The target is a TusA family sulfurtransferase from a Gammaproteobacteria bacterium: MNPDKNTLDTIGLLCPIPLIRAQDFVRELAPGTKFLLLASDPGVYYDIPAWCRMHGHELVSVEETQSECVIQMWIQTANKA

The starting antibody Fv, numbered sequentially along each chain: VH: EVQLQESGAELVRPGTSVKMSCKAAGYTSTIYFIGWVKQRPGHGLEWIGDILIKRSYTNYNEKFKGKATLTADTSSSTAYMQLSSLTSEDSALYYCARIEIPRGFALAYWGQGTLVTVSA VL: DIVMTQSPASLSASVGETVTITCRASENINKFLTWYQQKQGKSPQLLVYNANNLFEGVPSRFSGSGSGTQFSLKINSLQPEDFGSYYCQHQDYYLSTFGTGTKLEIK

Folding the sequences together gives this model.
């Protein structure tokens, strides 16, 4: 994983904070940009897909690390700003 | 390919409980999100609830709270549903299905169903 | 809670015809709608998610449309294997409701 450009780390934060941070993060990204959301609170399994559907973002993939239970969501921002 | 194998048919008496299982077979993802659906003739499909196996994170249809209990065993990739205080209204075919988070939480892969018959 | 009403409840059509099945939500559900097909004696199968996205392996003669409260499933050039029941479903992460169902009989 390359965290230096388009990674938003919300590990340790409880819902709804990861969602709020994602909303702020996306405002600074160009349309059609992929970014990685890192989280630990399982509430993101509900919050983030709902947010993507409402705003036209694509949830590209959802995975979870086995040993540390880090949730990894790849998201592509909507093509329209 | 993911396959969901449900436990066999149950013939049970009113007032008792029944526990059924849903085991994933074949390839597994890192995330196992299982939904449960009831089907009676003339009543279509009813959503019961869902469980995220690894986290035991559950969500229930209000209608089924107190009736259904969802549990899981992560080591065997098996979800369970227990129905309590059985009545004839609980006689139905019960499906488990795998929820696909990136696909709008759609029920993408379905088990074959467990038939429960509640008989006096 | 949200009520999902399908129409027609049943439908007969010939092979080669085009049919449309509708699903109405009692309130705005945006695009949070899924379509399933259930052939007689079989488990349901996913057809369309998020109103208009075709699931892998589903024939292109199936298409979904709509948003808000009115949704449609269209089947172009009906085939004999399309016989069965069709259900819509609203999924709002904490609440899920199935439609009343549409039975499609092929002459």
């Amino acid at each position: 994983m390359n965290p230096d450009k388009n990674t938003l780390d919300t590990i340790g934060l409880l819902c709804p904070i990861p969602l709020i941070r994602a909303q702020d993060f996306v405002r600074e990204l160009a349309p059609g940009t992929k970014f990685l959301l890192l989280a630990s609170d399982p509430g993101v399994y509900y919050d983030i897909p709902a947010w993507c559907r409402m705003h036209g973002h694509e949830l590209v993939s959802v995975e979870e690390t086995q040993s540390e239970c880090v949730i990894q969501m790849w998201i592509q921002t909507a093509n329209k700003a | 390919e993911v396959q969901l194998q449900e436990s066999g048919a149950e013939l049970v008496r009113p007032g008792t409980s029944v526990k059924m299982s849903c085991k994933a077979a074949g390839y597994t993802s890192t995330i196992y999100f299982i939904g449960w659906v009831k089907q009676r003739p003339g009543h279509g499909l009813e959503w019961i609830g869902d469980i995220l196996i690894k986290r035991s994170y559950t969500n229930y249809n209000e209608k089924f709270k107190g009736k259904a209990t969802l549990t899981a065993d992560t080591s065997s990739s098996t979800a369970y549903m227990q129905l309590s205080s059985l009545t004839s209204e609980d006689s139905a075919l019960y499906y488990c299905a795998r929820i696909e988070i990136p696909r709008g939480f759609a029920l993408a892969y379905w088990g074959q169903g467990t038939l429960v018959t509640v008989s006096a | 809670d949200i009520v999902m009403t399908q129409s027609p409840a049943s439908l007969s059509a010939s092979v080669g015809e085009t049919v449309t099945i509708t699903c109405r939500a009692s309130e705005n559900i945006n695009k949070f709608l899924t379509w399933y097909q259930q052939k007689q004696g079989k488990s349901p199968q996913l057809l369309v998610y998020n109103a208009n996205n075709l699931f892998e392996g589903v024939p292109s003669r199936f298409s979904g449309s709509g948003s808000g409260t009115q949704f449609s499933l269209k089947i172009n050039s009906l085939q004999p294997e399309d016989f069965g029941s069709y259900y819509c479903q609203h999924q709002d992460y904490y609440l899920s409701t199935f439609g009343t169902g549409t039975k499609l009989e092929i002459k």

All structures and binding outcomes here are computed, not measured.

VH L52, in CDR-H2, rests against the target's Y45. Is the target predicted to be bound less tightly after VH L52V? No, about equally tightly. Valine still reaches Y45, so a shorter hydrophobic side chain seems adequate, though VH K54 loses a hydrogen bond to the backbone of target Q66. With no clear gain, the starting sequence remains the working design.

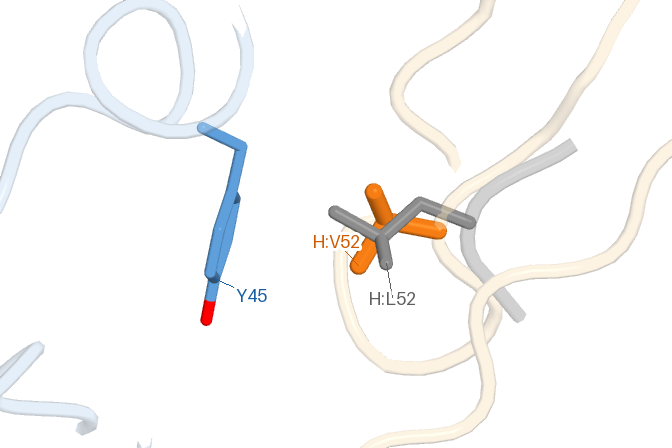
VH L52V beside target Y45, with the old side chain in gray, the new one in orange and target residues in blue. Here and below, any dashes link polar atoms that lie close in one sampled model; the text goes by what most predictions agree on, which may be fewer bonds.

VL F32 in CDR-L1 lies against the target's R53, and VL Y94 in CDR-L3 against its Y46. Are VL F32G and Y94W tolerated together? No, predicted affinity falls. Glycine hardly grazes R53, tryptophan finds no stable contact, and two hydrogen bonds from VH to the target's backbone disappear. Either swap could be responsible, and neither is kept.

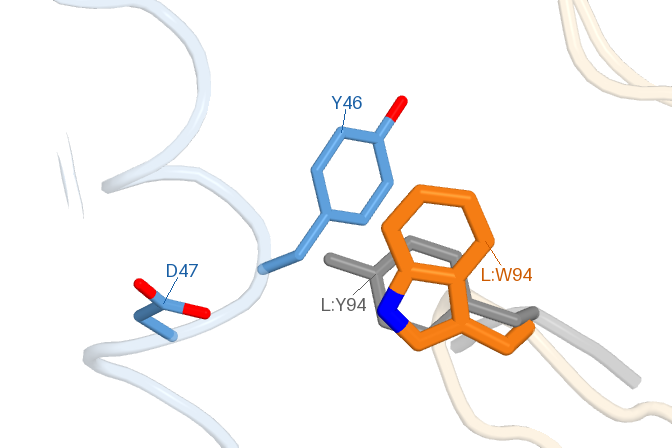
VL Y94W with target Y46 and D47.

VH P102, in CDR-H3, touches V62 on a strand of the target. Is the VH P102L variant expected to be a poorer binder than the working design? No, a better one. Leucine lies along target L59, V60 and S61, probably because it can extend over strand surface that proline's compact ring cannot reach. P102L joins the working design.

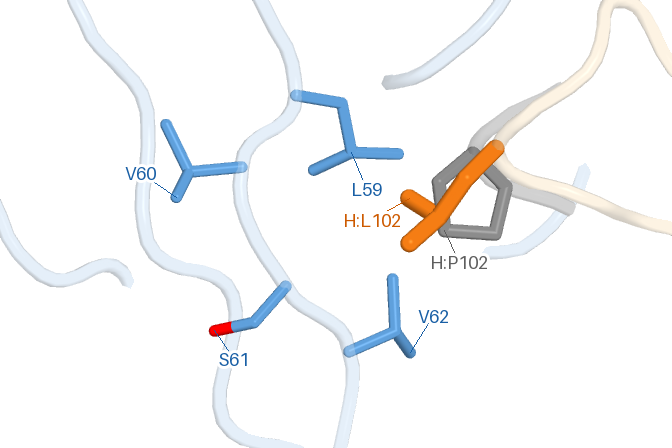
VH P102L with target L59, V60, S61 and V62.

VH Y57 in CDR-H2 covers the target's P42 and Y46, while VH L102 covers its L59, V60 and S61. Would VH Y57L with L102F make a better or a worse binder? A worse one, by prediction. Leucine at 57 keeps both partners, but phenylalanine at 102 misses V60, and VH I31, K54 and I101 each lose a contact. The ring may fit the strand poorly, though the two swaps cannot be judged separately. Both are dropped.

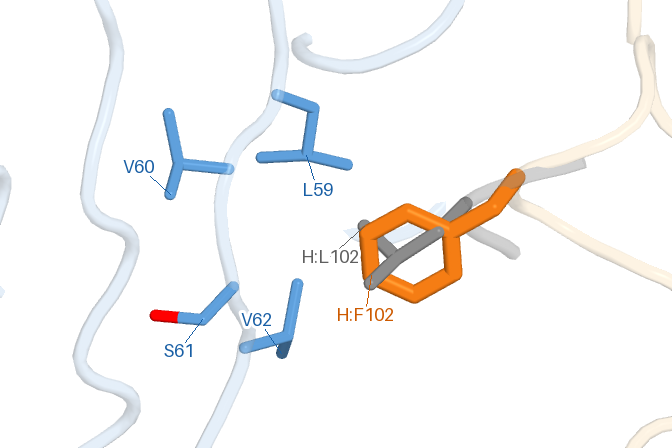
VH L102F with the target strand from L59 to V62.

VH F33 in CDR-H1 meets the target's Y46, and VL F32 now touches both its R53 and M54. Briefly, what do VH F33W and VL F32I do to predicted binding? They impair it severely. No reliable bound arrangement emerges, so there are no new contacts to read. Tryptophan might crowd Y46, or isoleucine might be a poor substitute for a flat ring against R53. The pair is discarded.

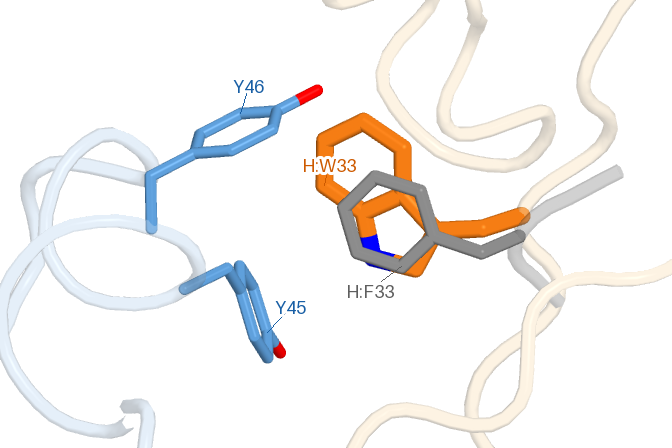
VH F33W with target Y45 and Y46.

VH L102 spans target L59, V60 and S61. Hypothetically, would VH L102V make binding worse or better? Worse, in the model. Valine holds on to L59 and S61 but loses V60, and VH K54 loses its hydrogen bond to the backbone of target T65. Valine is probably too short to cover the same stretch, so leucine stays.

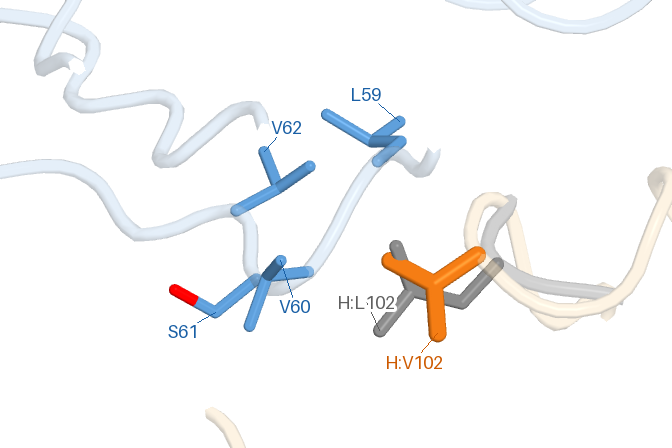
VH L102V with target L59, V60, S61 and V62.

VL F32 sits against the target's R53 and M54. Will the target be held less tightly after VL F32R? Yes, that is the prediction. Arginine still touches R53 but gives up M54 and puts one positive charge close to another. Repulsion and lost hydrophobic contact are the likely costs, and phenylalanine is retained.

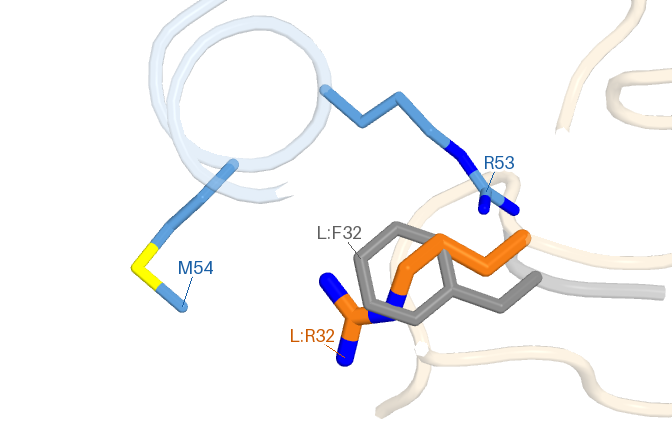
VL F32R with target R53 and M54.

VH R55, in CDR-H2, forms a salt bridge with the target's E64, hydrogen bonds to the backbone of its S40 and C69, and touches its P42. Is VH R55F tolerated? No, modelled affinity drops. Phenylalanine keeps only P42, and although VH K54 gains a salt bridge to target E68, other contacts from VH I31 and K54 go. A ring with no polar groups probably leaves this polar patch short of partners. The swap is set aside.

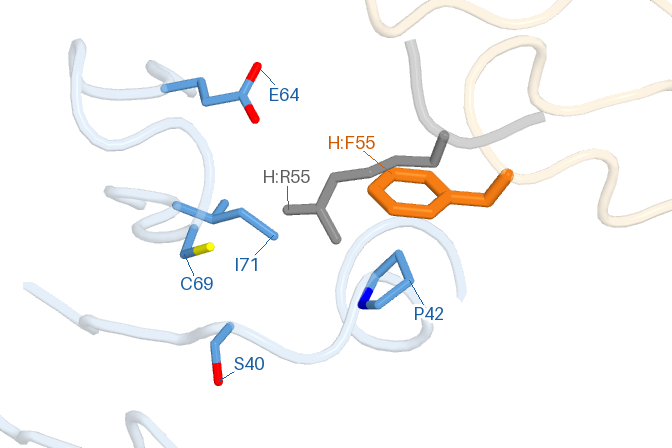
VH R55F with target S40, P42, E64, C69 and I71.

VH F105, in CDR-H3, leans on the target's Y46. Is the VH F105L variant a poorer binder? No, it is predicted to be roughly equivalent. Leucine only brushes target Y45, P49 and R53, and VH I101 loses P49, but VL picks up contacts with target D47, A50 and R53. These shifts may cancel out. The working design is unchanged.

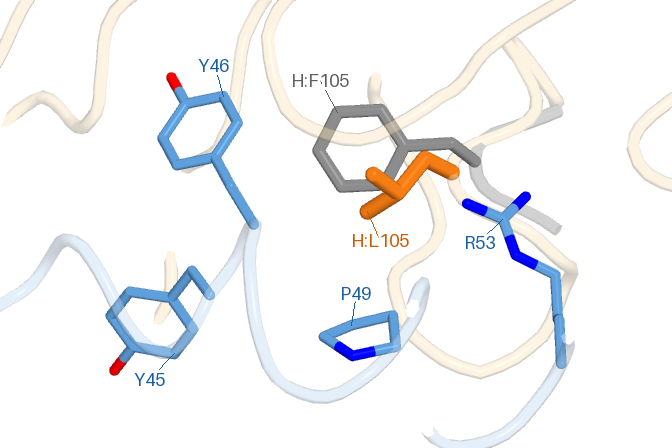
VH F105L with target Y45, Y46, P49 and R53.

VH L102 lies along the target strand from L59 to S61. Does VH L102W turn this into a better or a worse binder? A much worse one, as computed, with no trustworthy placement on the target. Tryptophan is plausibly too bulky here. Since valine also falls short of leucine, fit seems to matter more than size alone, and L102 stays.

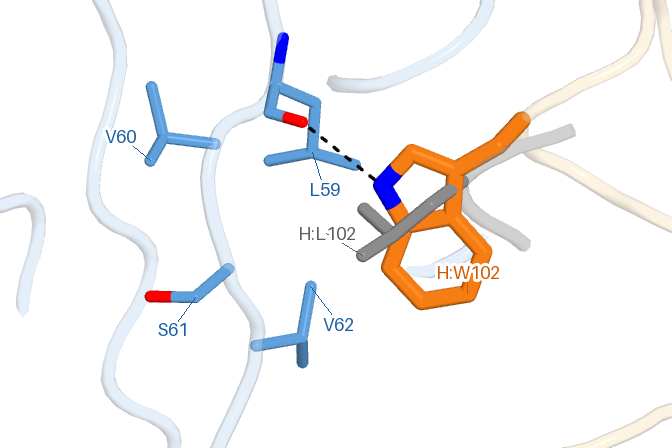
VH L102W with target L59, V60, S61 and V62.

In the working design, VH N59 of CDR-H2 touches the target's Y46. In short, how does VH N59Y affect expected binding? It impairs it. Tyrosine also touches Y46 but adds no new partner, while VH K54 loses its bond to target T65 and VH R55 loses target P42. The larger side chain may nudge the loop out of place, and it is not kept.

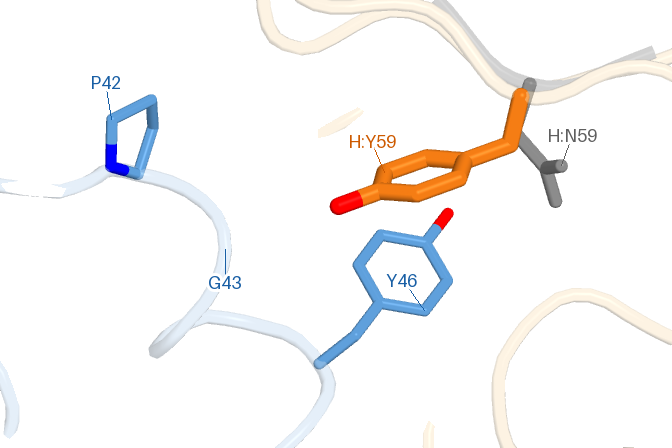
VH N59Y with target P42, G43 and Y46.

VH I31, in CDR-H1, nestles against the target's Y45, V62 and E63. Would VH I31F make binding worse or better? Far worse, the prediction says. Phenylalanine keeps Y45 and V62 but loses E63, and VH I101 parts from Y45. A rigid ring may not fit where helix and strand meet, though these modest contact changes do not fully explain so large a drop. Isoleucine stays.

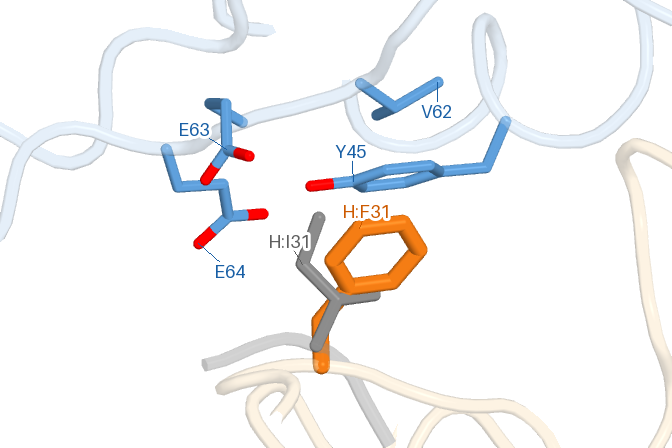
VH I31F with target Y45, V62, E63 and E64.

VH K54, in CDR-H2, makes a salt bridge with the target's E64 and a hydrogen bond to its T65 backbone, while VH L102 covers its L59 to S61. Is the target bound less tightly after VH K54T and L102A? Yes, much less tightly in the model. Threonine scarcely reaches E64, and alanine keeps only L59, which VH I101 now touches too. Losing a charge pair and hydrophobic coverage at once probably explains the result, in unknown shares. Neither swap is carried forward.

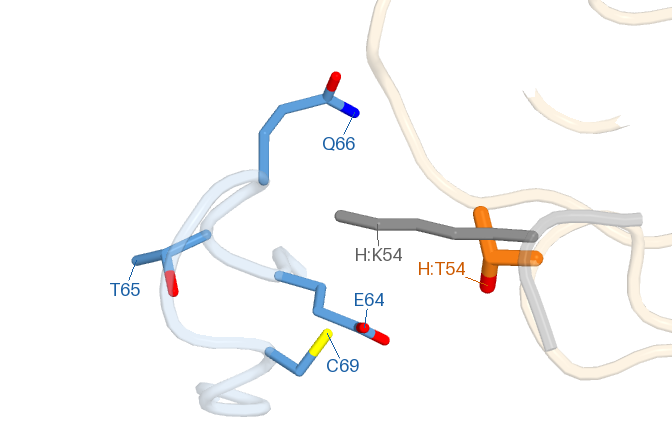
VH K54T with target E64, T65, Q66 and C69.

VH F33 touches the target's Y46, and VH Y57 its P42 and Y46. Can VH F33L and Y57R be made without losing affinity? No, a loss is predicted. Both new side chains keep the old partners, and arginine even adds a salt bridge to target D41, but VH F105 loses Y46. Looser packing around that tyrosine may outweigh the new charge pair, though neither swap is tested alone. Both are dropped.

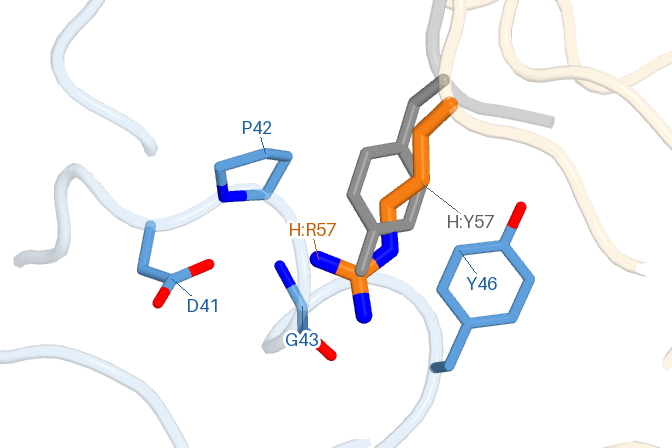
VH Y57R with target D41, P42, G43 and Y46.

VH N59 borders the target's Y46. Is the VH N59E variant a poorer binder than the working design? Yes, by prediction. Glutamate still touches Y46, and VL Y93 gains a contact with target D47, so the contacts do not explain the loss. Like tyrosine, glutamate is longer than asparagine, and its charge may also be unwelcome near this acidic surface. Asparagine stays.

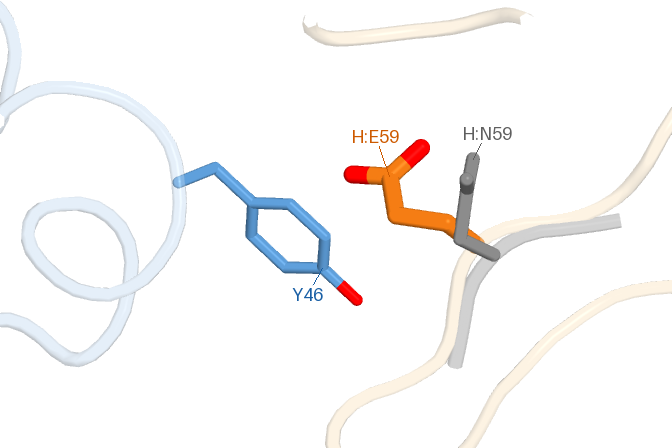
VH N59E with target Y46.

VH F33 presses on the target's Y46. Does VH F33I give a better or a worse binder? A better one, as modelled. Isoleucine keeps the Y46 contact, and VL Y94 gains a hydrogen bond to the backbone of target D47. A compact, branched side chain may let the surrounding loops settle closer. Leucine appears here only alongside Y57R, so the two cannot be compared directly. F33I joins the working design.

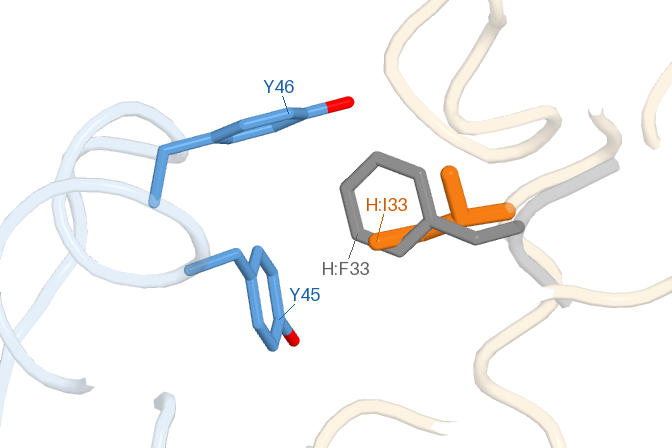
VH F33I with target Y45 and Y46.

VH L52 touches the target's Y45, while VH R55 pairs with its E64, bonds to its S40 and C69 backbone and contacts its P42. Briefly, what do VH L52V and R55H do to predicted binding? They improve it. Valine touches both Y45 and Y46. Histidine gives up the salt bridge and backbone bonds, but lies against P42 and E64 and hydrogen bonds to E64. VH I33 also gains Y45, and VL Y93 a hydrogen bond to target R53.

Unlike phenylalanine, histidine offers a ring that can also serve as a polar partner, which may be why it suits this spot. L52V alone makes little difference in the starting design, which hints at a role for histidine, but the swaps may depend on each other or on the intervening changes. Both are kept.

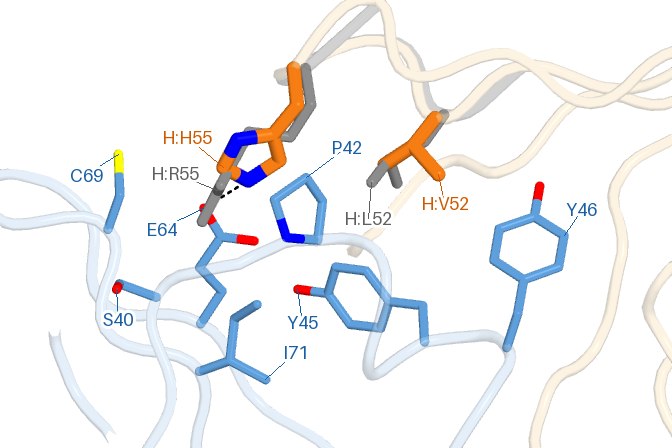
VH R55H and L52V with target S40, P42, Y45, Y46, E64, C69 and I71.

The best design overall carries VH F33I, L52V, R55H and P102L, with VL unchanged. It has a confidently modelled interface and is predicted to bind far better than the start: VH: EVQLQESGAELVRPGTSVKMSCKAAGYTSTIYIIGWVKQRPGHGLEWIGDIVIKHSYTNYNEKFKGKATLTADTSSSTAYMQLSSLTSEDSALYYCARIEILRGFALAYWGQGTLVTVSA VL: DIVMTQSPASLSASVGETVTITCRASENINKFLTWYQQKQGKSPQLLVYNANNLFEGVPSRFSGSGSGTQFSLKINSLQPEDFGSYYCQHQDYYLSTFGTGTKLEIK

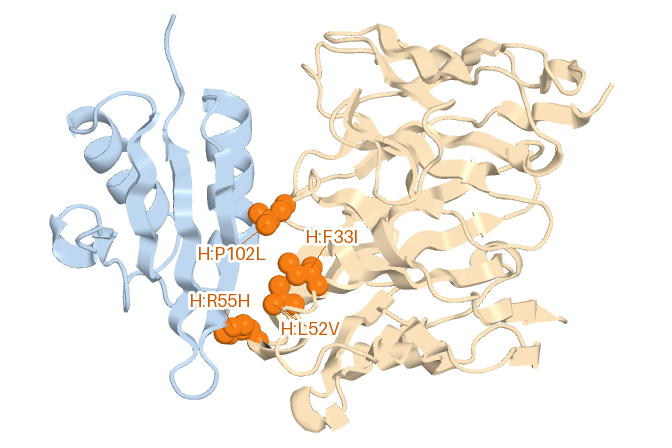
The whole final complex, with the target in pale blue, the binder in pale orange and side chains that differ from the start as orange spheres.

The predictions favor close, moderately sized hydrophobic side chains around the target's Y45 and Y46: isoleucine at VH 31 and 33, and valine or leucine at VH 52, supported by VH I101 and ringed by VH D50, Y57, N59 and F105 and VL Y94. Along the target strand at L59 and V60, leucine at VH 102 does best of the residues tried.

At the target's E64 they favor polar partners, with lysine at VH 54 and a hydrogen-bonding side chain such as histidine at VH 55. Its R53 is met by the aromatic VL F32 and Y93 and by hydrogen bonds from VL N50 and neighboring loops. The predictions argue against large rings at VH 31 and 102, shortening VH L102, tyrosine or glutamate at VH 59, a purely nonpolar ring at VH 55, and a positive charge at VL 32.